Q: The target is a helix-turn-helix DNA binding domain protein from Omegavirus: MSLTDRLAARRQYATLSNNGCATCKWLATRSNQERADIDAWIDAGLSLTPLHEECVAEGLPVGLSAFTGHVRKCHKR

The starting binder is an antibody Fv: VH: EVQLVESGGGLVQPGGSLRLSCAASGYTLDDKIMNWVRQAPGKGLEWVGMILTKSGVTRYNQKFKDRFTISVDKSKNTLYLQMNSLRAEDTAVYYCARDTELDDVFVMAYWGQGTLVTVSS VL: DIQMTQSPSSLSASVGDRVTITCRASKTVHDFLAWYQQKPGKAPKLLIYSANNLLSGVPSRFSGSGSGTDFTLTISSLQPEDFATYYCQQYFGRPSTFGQGTKVEIK

The two are predicted to dock like this:
Amino acid sequence: MSLTDRLAARRQYATLSNNGCATCKWLATRSNQERADIDAWIDAGLSLTPLHEECVAEGLPVGLSAFTGHVRKCHKR
Amino acid sequence: EVQLVESGGGLVQPGGSLRLSCAASGYTLDDKIMNWVRQAPGKGLEWVGMILTKSGVTRYNQKFKDRFTISVDKSKNTLYLQMNSLRAEDTAVYYCARDTELDDVFVMAYWGQGTLVTVSS
Amino acid sequence: DIQMTQSPSSLSASVGDRVTITCRASKTVHDFLAWYQQKPGKAPKLLIYSANNLLSGVPSRFSGSGSGTDFTLTISSLQPEDFATYYCQQYFGRPSTFGQGTKVEIK
């Protein structure tokens, strides 16, 4: 199977959303304490994988890649 | 290829208990978001709860938190719903469903065929 | 909890008709809204996610629109296989919640 065929098969799950930062929208619904705790984790330079897992448990509907993109684009260091 | 098959439904009296199973095939339940959703006869869909299979962390619709427990046995590739203190209003078809990441969002894209639980005196 | 209200609860239509189903959320769900089709005795089938993204393999006569609190599922030209019950679902807040359903019946 060619690279072309493999990319075509993956396209159905790779279509980009047309919305803005979904993580930002979700964080706006969290308490001030929850946002402060998330900020402190990020500011401490800790791995984002377990932070994302805990946020998903609390209802974050986005995957790790989008979450990491939020941290890069929207979070100040 | 990817399948979810529920089992363990049946007739149970009020106050009784029942354990539902959801066997997965075509992939492993080692790092998934798995859900239980129910549907009373002639009614709509109602989210029961979820488990993060990697960590074992669960979250429930508060309506069910104290009576229903979700667990996973990764060695059997099987999701469970333990239901206790059953009431007539718990009569429903119970589905398991897997979240799939589509365009960076989690959506319940894969569903089993459901198993019927009837709670009747 | 975020309540989802669908309308109408049922409708009768003929093959070829344009069908519109609406869904309203009690609080903003942004675009975290899915549409499902369910036929009797079957599990729900995902049609649309993120309000307007058609799942691969779903016929192009299905489309979704809206954001925030008001959403619409449209079937541009109803086919015999489209007679079913349709549900919206929000997945922005927990518990995730569904509309009460809209049954589309043959006229």

Where do they meet?

A: On target helices around K25 and E53 to E58, and the loop from G59 to G63. Binder residues carry H: or L: for heavy or light chain, numbered sequentially along each; unprefixed residues are the target's. All structures and binding effects here are computed, not measured.

Q: True or false: the H:E101D, L:S56Y, L:R94K mutant binds less tightly than the start.

A: True, by prediction. H:D101 gains a salt bridge with R10 and L:Y56 reaches R11 and Q12, but the pose shifts. In CDR-L3, arginine hydrogen-bonds to the backbone of V56 and A57, whereas lysine keeps only the A57 bond. The start remains the working design.

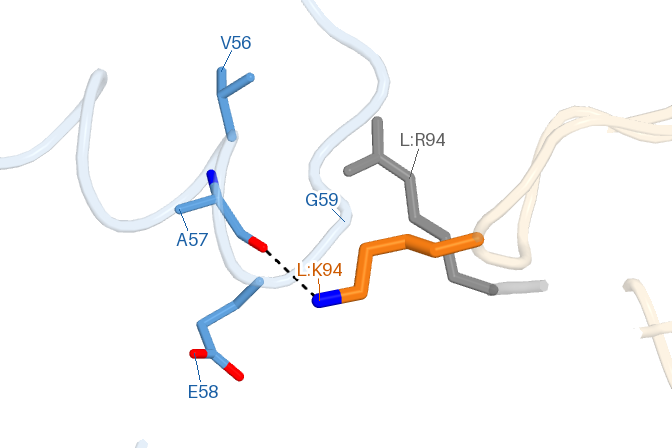
L:R94K beside V56 to G59, with the old side chain gray, the new one orange and target residues blue. In every panel, a dashed line is a polar contact in that particular model; the text goes by what most predictions agree on, which may be fewer bonds.

Q: Do H:Y110F, L:F32Y and L:R94E disrupt association?

A: Yes, severely in the model, and no reliable pose emerges. L:F32 originally rests against A22 and P61, where a hydroxyl may fit poorly, and glutamate cannot donate the hydrogen bonds of L:R94.

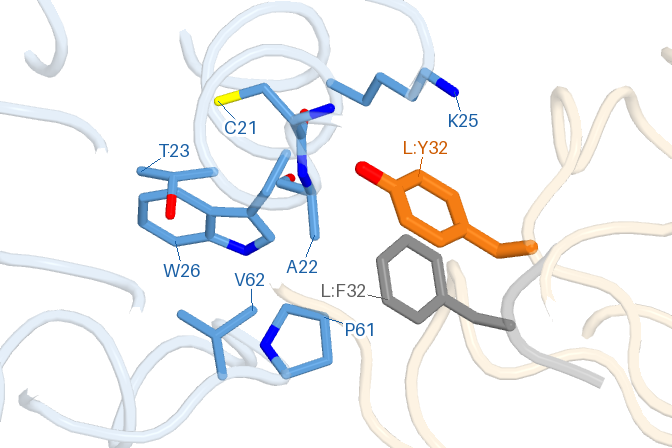
L:F32Y near A22, K25 and P61.

Q: Is the L:D31T, L:F32Y mutant a better binder?

A: No, it is predicted to be far poorer, with an uncertain pose. L:D31 has no stable contact to lose, so suspicion falls on the recurring tyrosine.

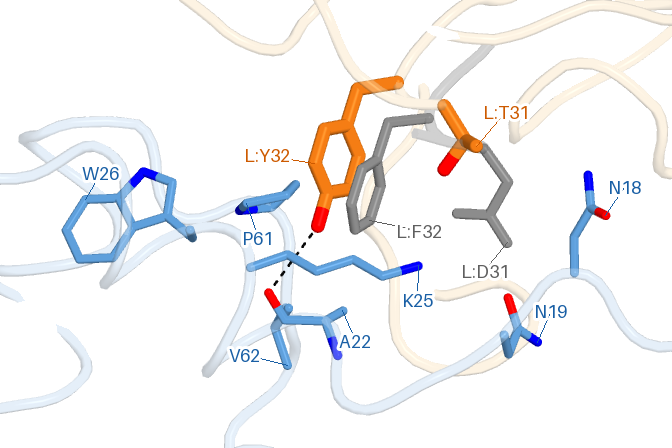
L:F32Y and L:D31T near N18, A22, K25 and P61.

Q: True or false: H:V105M with L:F92Y loosens binding.

A: True, as modelled. H:V105 only grazes the target loop, while L:F92 lies against K25, W26 and T29. Either larger replacement might crowd its site, but the mutant has no dependable pose to show this.

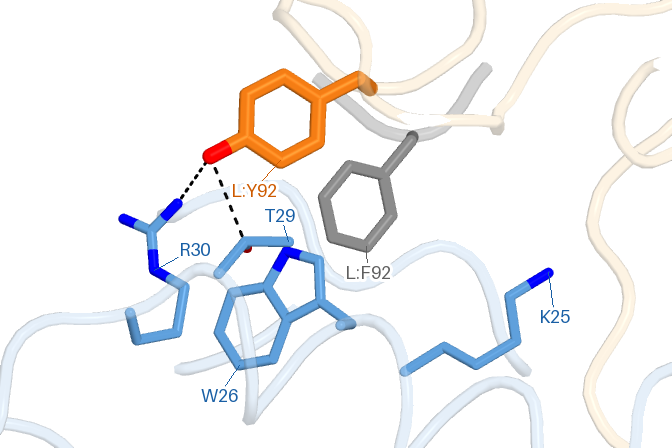
L:F92Y near K25, W26 and T29.

Q: Do H:L52I, L:H30F and L:R94Y disrupt association?

A: Yes, predicted association weakens. H:L52 originally touches A57, and L:H30 touches K25. The replacements cannot be placed confidently, though losing the arginine's backbone bonds is a plausible cost.

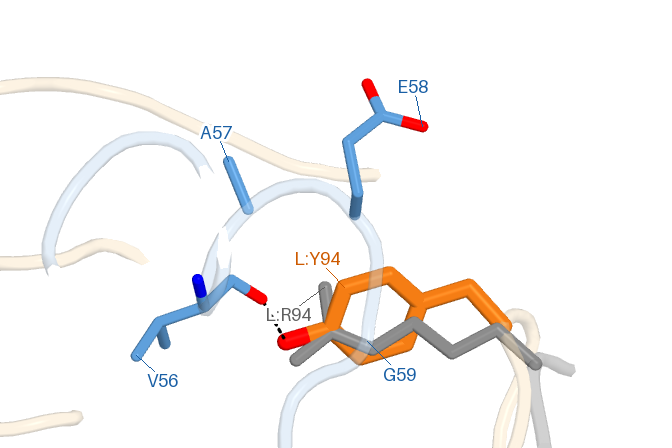
L:R94Y beside V56 to G59.

Q: Does H:F106L with L:H30F make a better binder?

A: Yes, a better one is predicted, and it becomes the working design. In CDR-H3, leucine gives up H52 but keeps the packing against V56 and P61 to G63, plus the backbone bond to P61. L:F30 lies against K25 as histidine does, perhaps suiting lysine's hydrocarbon stem better. Elsewhere, H:I33 now meets V56 and H:L52 meets E53, although H:D31 comes near the like-charged E53.

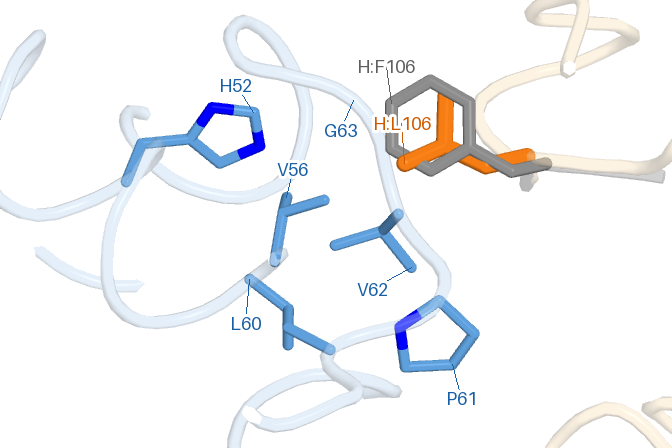
H:F106L among H52, V56 and P61 to G63.

Q: True or false: adding H:D104G, L:D31E and L:N52D weakens binding.

A: False; computed binding tightens, and all three carry forward. In CDR-L1, the longer L:E31 makes a salt bridge with K25 that aspartate lacks. H:G104 loses contact with A66 but retains the backbone bond to G63. Position L:52 has no lasting contact either way.

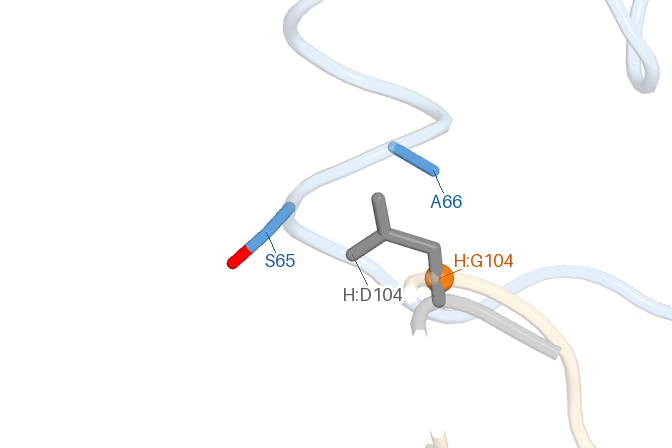
H:D104G near S65 and A66.

Q: Do H:K54R, H:E101D and L:Y91F disrupt association?

A: No, they are predicted to promote it, and they join the working design. H:R54 preserves the CDR-H2 salt bridge to E53, L:F91 stays against P61 without the hydroxyl, and the shorter H:D101 eases away from G63. Such similar contacts do not clearly explain the gain.

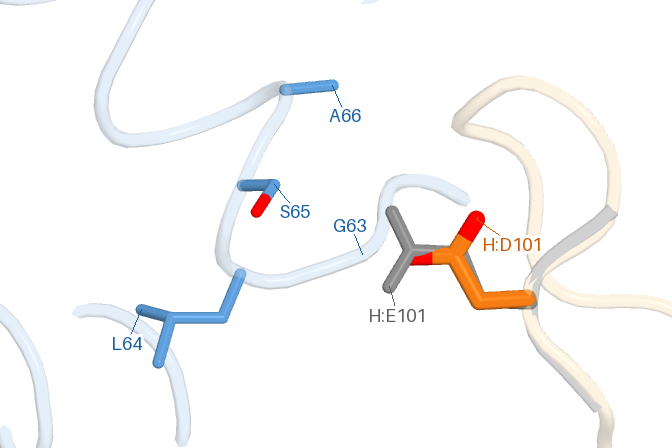
H:E101D beside G63 to A66.

Q: Is the L:F32Y, L:R94S mutant better than the working design?

A: No, it is modelled as poorer. Tyrosine trades P61 for K25, and serine loses the bonds to V56 and A57, probably being too short to reach. Either loss could matter.

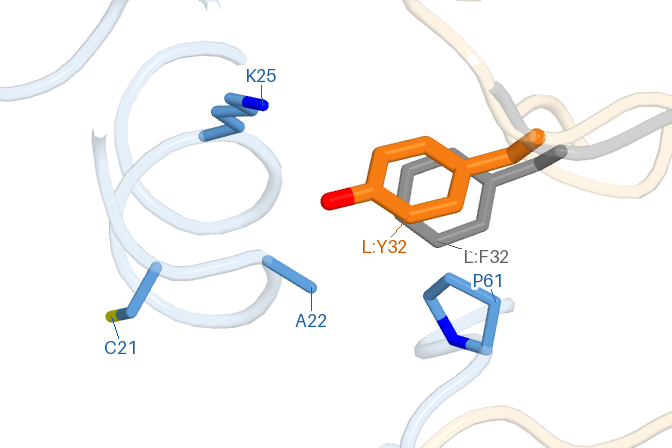
L:F32Y near A22, K25 and P61.

Q: True or false: H:G56L, H:V57I and L:N53T loosen binding.

A: False; predicted binding is roughly equal, and the swaps are not kept. H:I57 brushes A57, as valine does, and also E54. The other two positions make no consistent contact before or after, which may explain the tolerance.

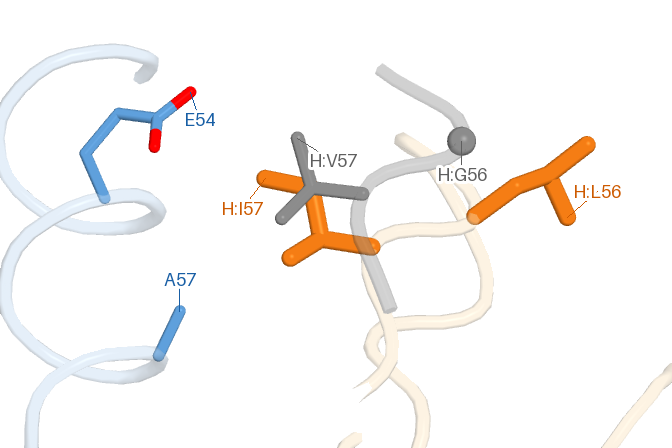
H:V57I and H:G56L near E54 and A57.

Q: Do H:S55Y, H:D101Q and L:F91I disrupt association?

A: Yes, in the prediction. H:Y55 covers T49, P50 and E53, where serine only skims E53, and H:Q101 settles against G63. However, the H:R54 salt bridge disappears and L:I91 hardly reaches P61. Added contact apparently fails to repay those losses.

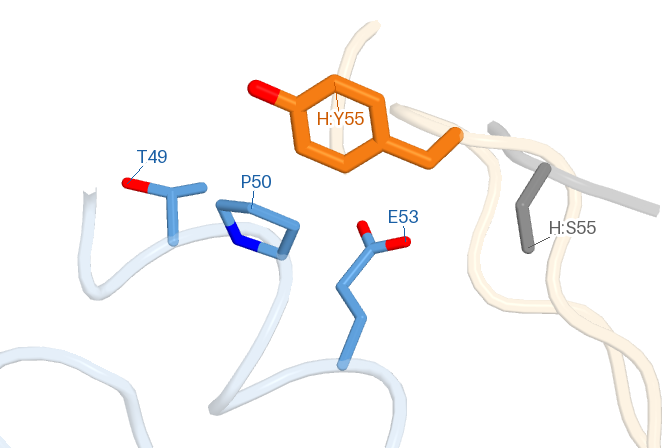
H:S55Y beside T49, P50 and E53.

Q: Does H:L52I with H:A109L make a better binder?

A: No, it is computed to be on par, so the working design stands. H:I52 keeps E53 and exchanges A57 for V56, while H:M50 picks up A57, seemingly an even trade. Neither residue at H:109 engages the target.

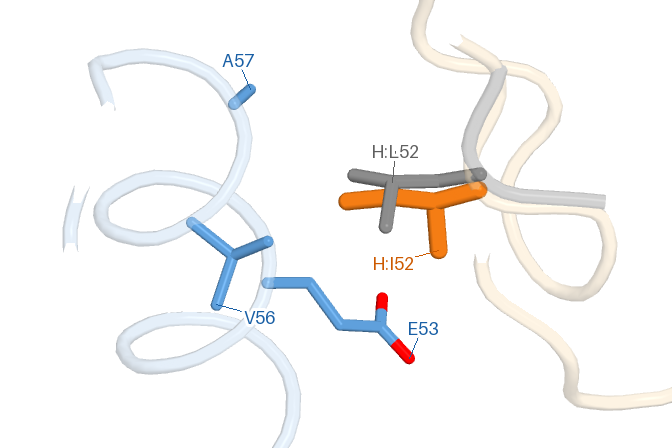
H:L52I near E53, V56 and A57.

Q: True or false: the H:G104D, L:E31G mutant binds less tightly.

A: True, and the predicted drop is large. The salt bridge to K25 goes, and H:D104 regains A66 but loses the G63 backbone bond. Aspartate makes that bond in the starting design, so it need not prevent it.

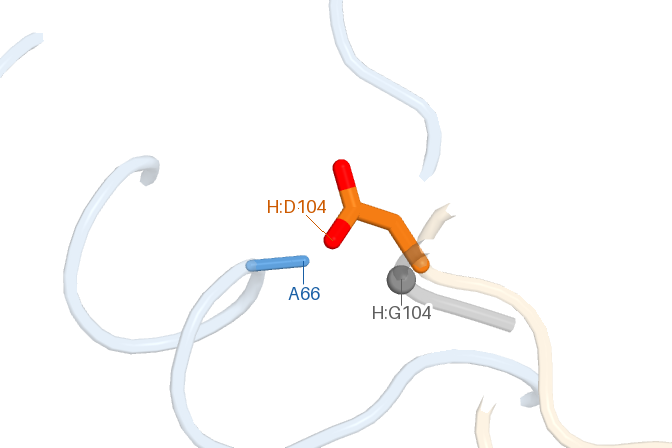
H:G104D beside A66.

Q: Do H:G104R and H:V105M disrupt association?

A: Yes, modelled association suffers. Arginine keeps the G63 bond and adds contact with A66, while methionine, like valine, merely skims P61 and V62. The contacts leave this decline unexplained.

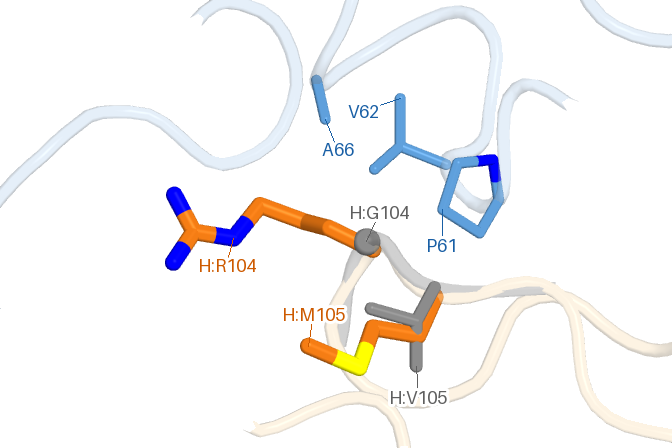
H:G104R and H:V105M near P61, V62 and A66.

Q: Is the H:R54E, L:F30L, L:F92E mutant a better binder?

A: No, it is expected to be poorer. H:E54 replaces the salt bridge to E53 with a like charge. L:L30 still meets K25 and adds T29. L:E92 forms polar bonds with W26, T29 and R30, but sacrifices the aromatic packing on that helix.

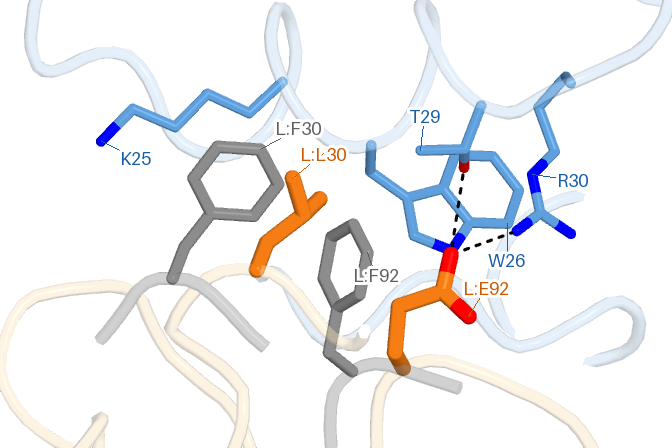
L:F92E and L:F30L near K25, W26, T29 and R30.

Q: True or false: H:R54G, L:F32L and L:R94K weaken binding.

A: True, greatly so by prediction. Glycine cannot bridge to E53, both L:L32 and L:F91 lose P61, and lysine touches G59 without the arginine's backbone bonds. Three separate holds seem to give way together.

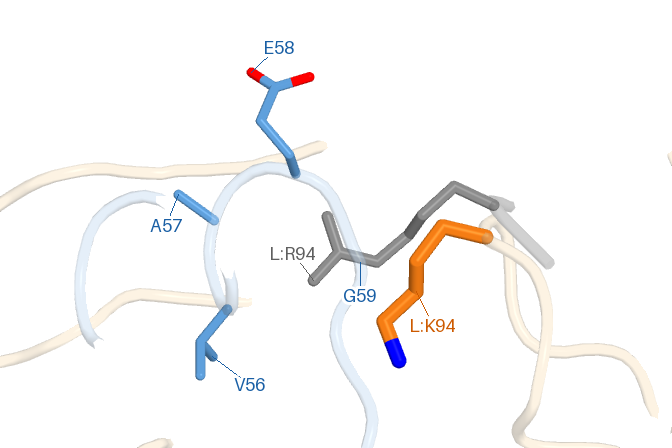
L:R94K beside V56 to G59.

Q: Do H:D101S, H:V105W and L:R94A disrupt association?

A: Yes, computed association falls sharply. H:S101 loses a faint contact with G63 and L64, and tryptophan at H:105 reaches A22 rather than skimming the loop. Alanine removes the bonds to V56 and A57 and the packing against G59, a likely contributor.

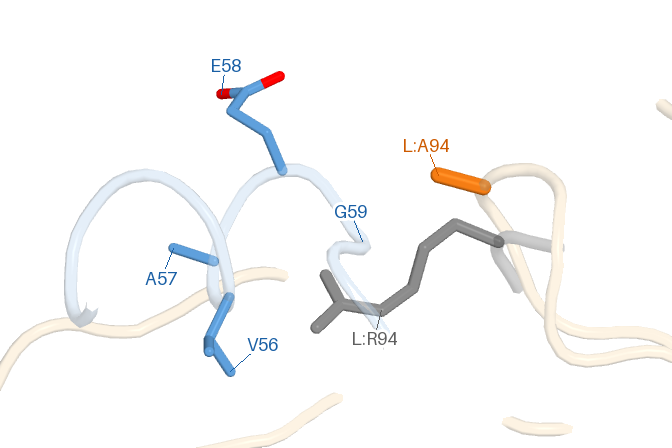
L:R94A beside V56 to G59.

Q: Which design comes out best overall?

A: The one carrying H:K54R, H:E101D, H:D104G, H:F106L, L:H30F, L:D31E, L:N52D and L:Y91F. It is predicted to bind far better than the start, with a confidently modelled interface.

Its sequence is: VH: EVQLVESGGGLVQPGGSLRLSCAASGYTLDDKIMNWVRQAPGKGLEWVGMILTRSGVTRYNQKFKDRFTISVDKSKNTLYLQMNSLRAEDTAVYYCARDTDLDGVLVMAYWGQGTLVTVSS VL: DIQMTQSPSSLSASVGDRVTITCRASKTVFEFLAWYQQKPGKAPKLLIYSADNLLSGVPSRFSGSGSGTDFTLTISSLQPEDFATYYCQQFFGRPSTFGQGTKVEIK

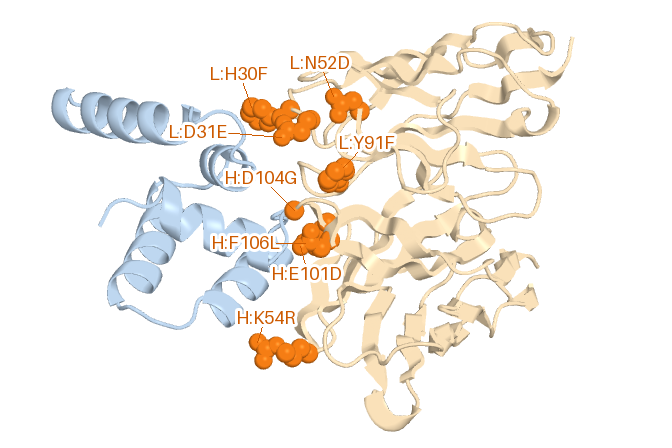
The whole final complex, with the target pale blue, the binder pale orange and side chains that differ from the start as orange spheres.

Q: What does this target want from a binder?

A: Since the swaps come in groups, individual preferences are inferences. At the loop, the predictions favor nonpolar side chains around P61, namely H:L106, L:F32 and L:F91, with backbone bonds from H:L106 to P61 and from the small H:G104 to G63.

On the helices, they favor complementary charges: H:R54 against E53, H:R59 against E58 and L:E31 against K25, with the rings of L:F30 and L:F92 lying along the K25 helix. They also favor arginine at L:94, long enough to donate hydrogen bonds to the backbone of both V56 and A57.

Every mutant replacing L:R94 or L:F32 fares worse, even with a close relative such as lysine or tyrosine. The predictions also argue against enlarging H:V105, breaking the salt bridges to E53 or K25, and adding contacts at the rim at the expense of these central ones.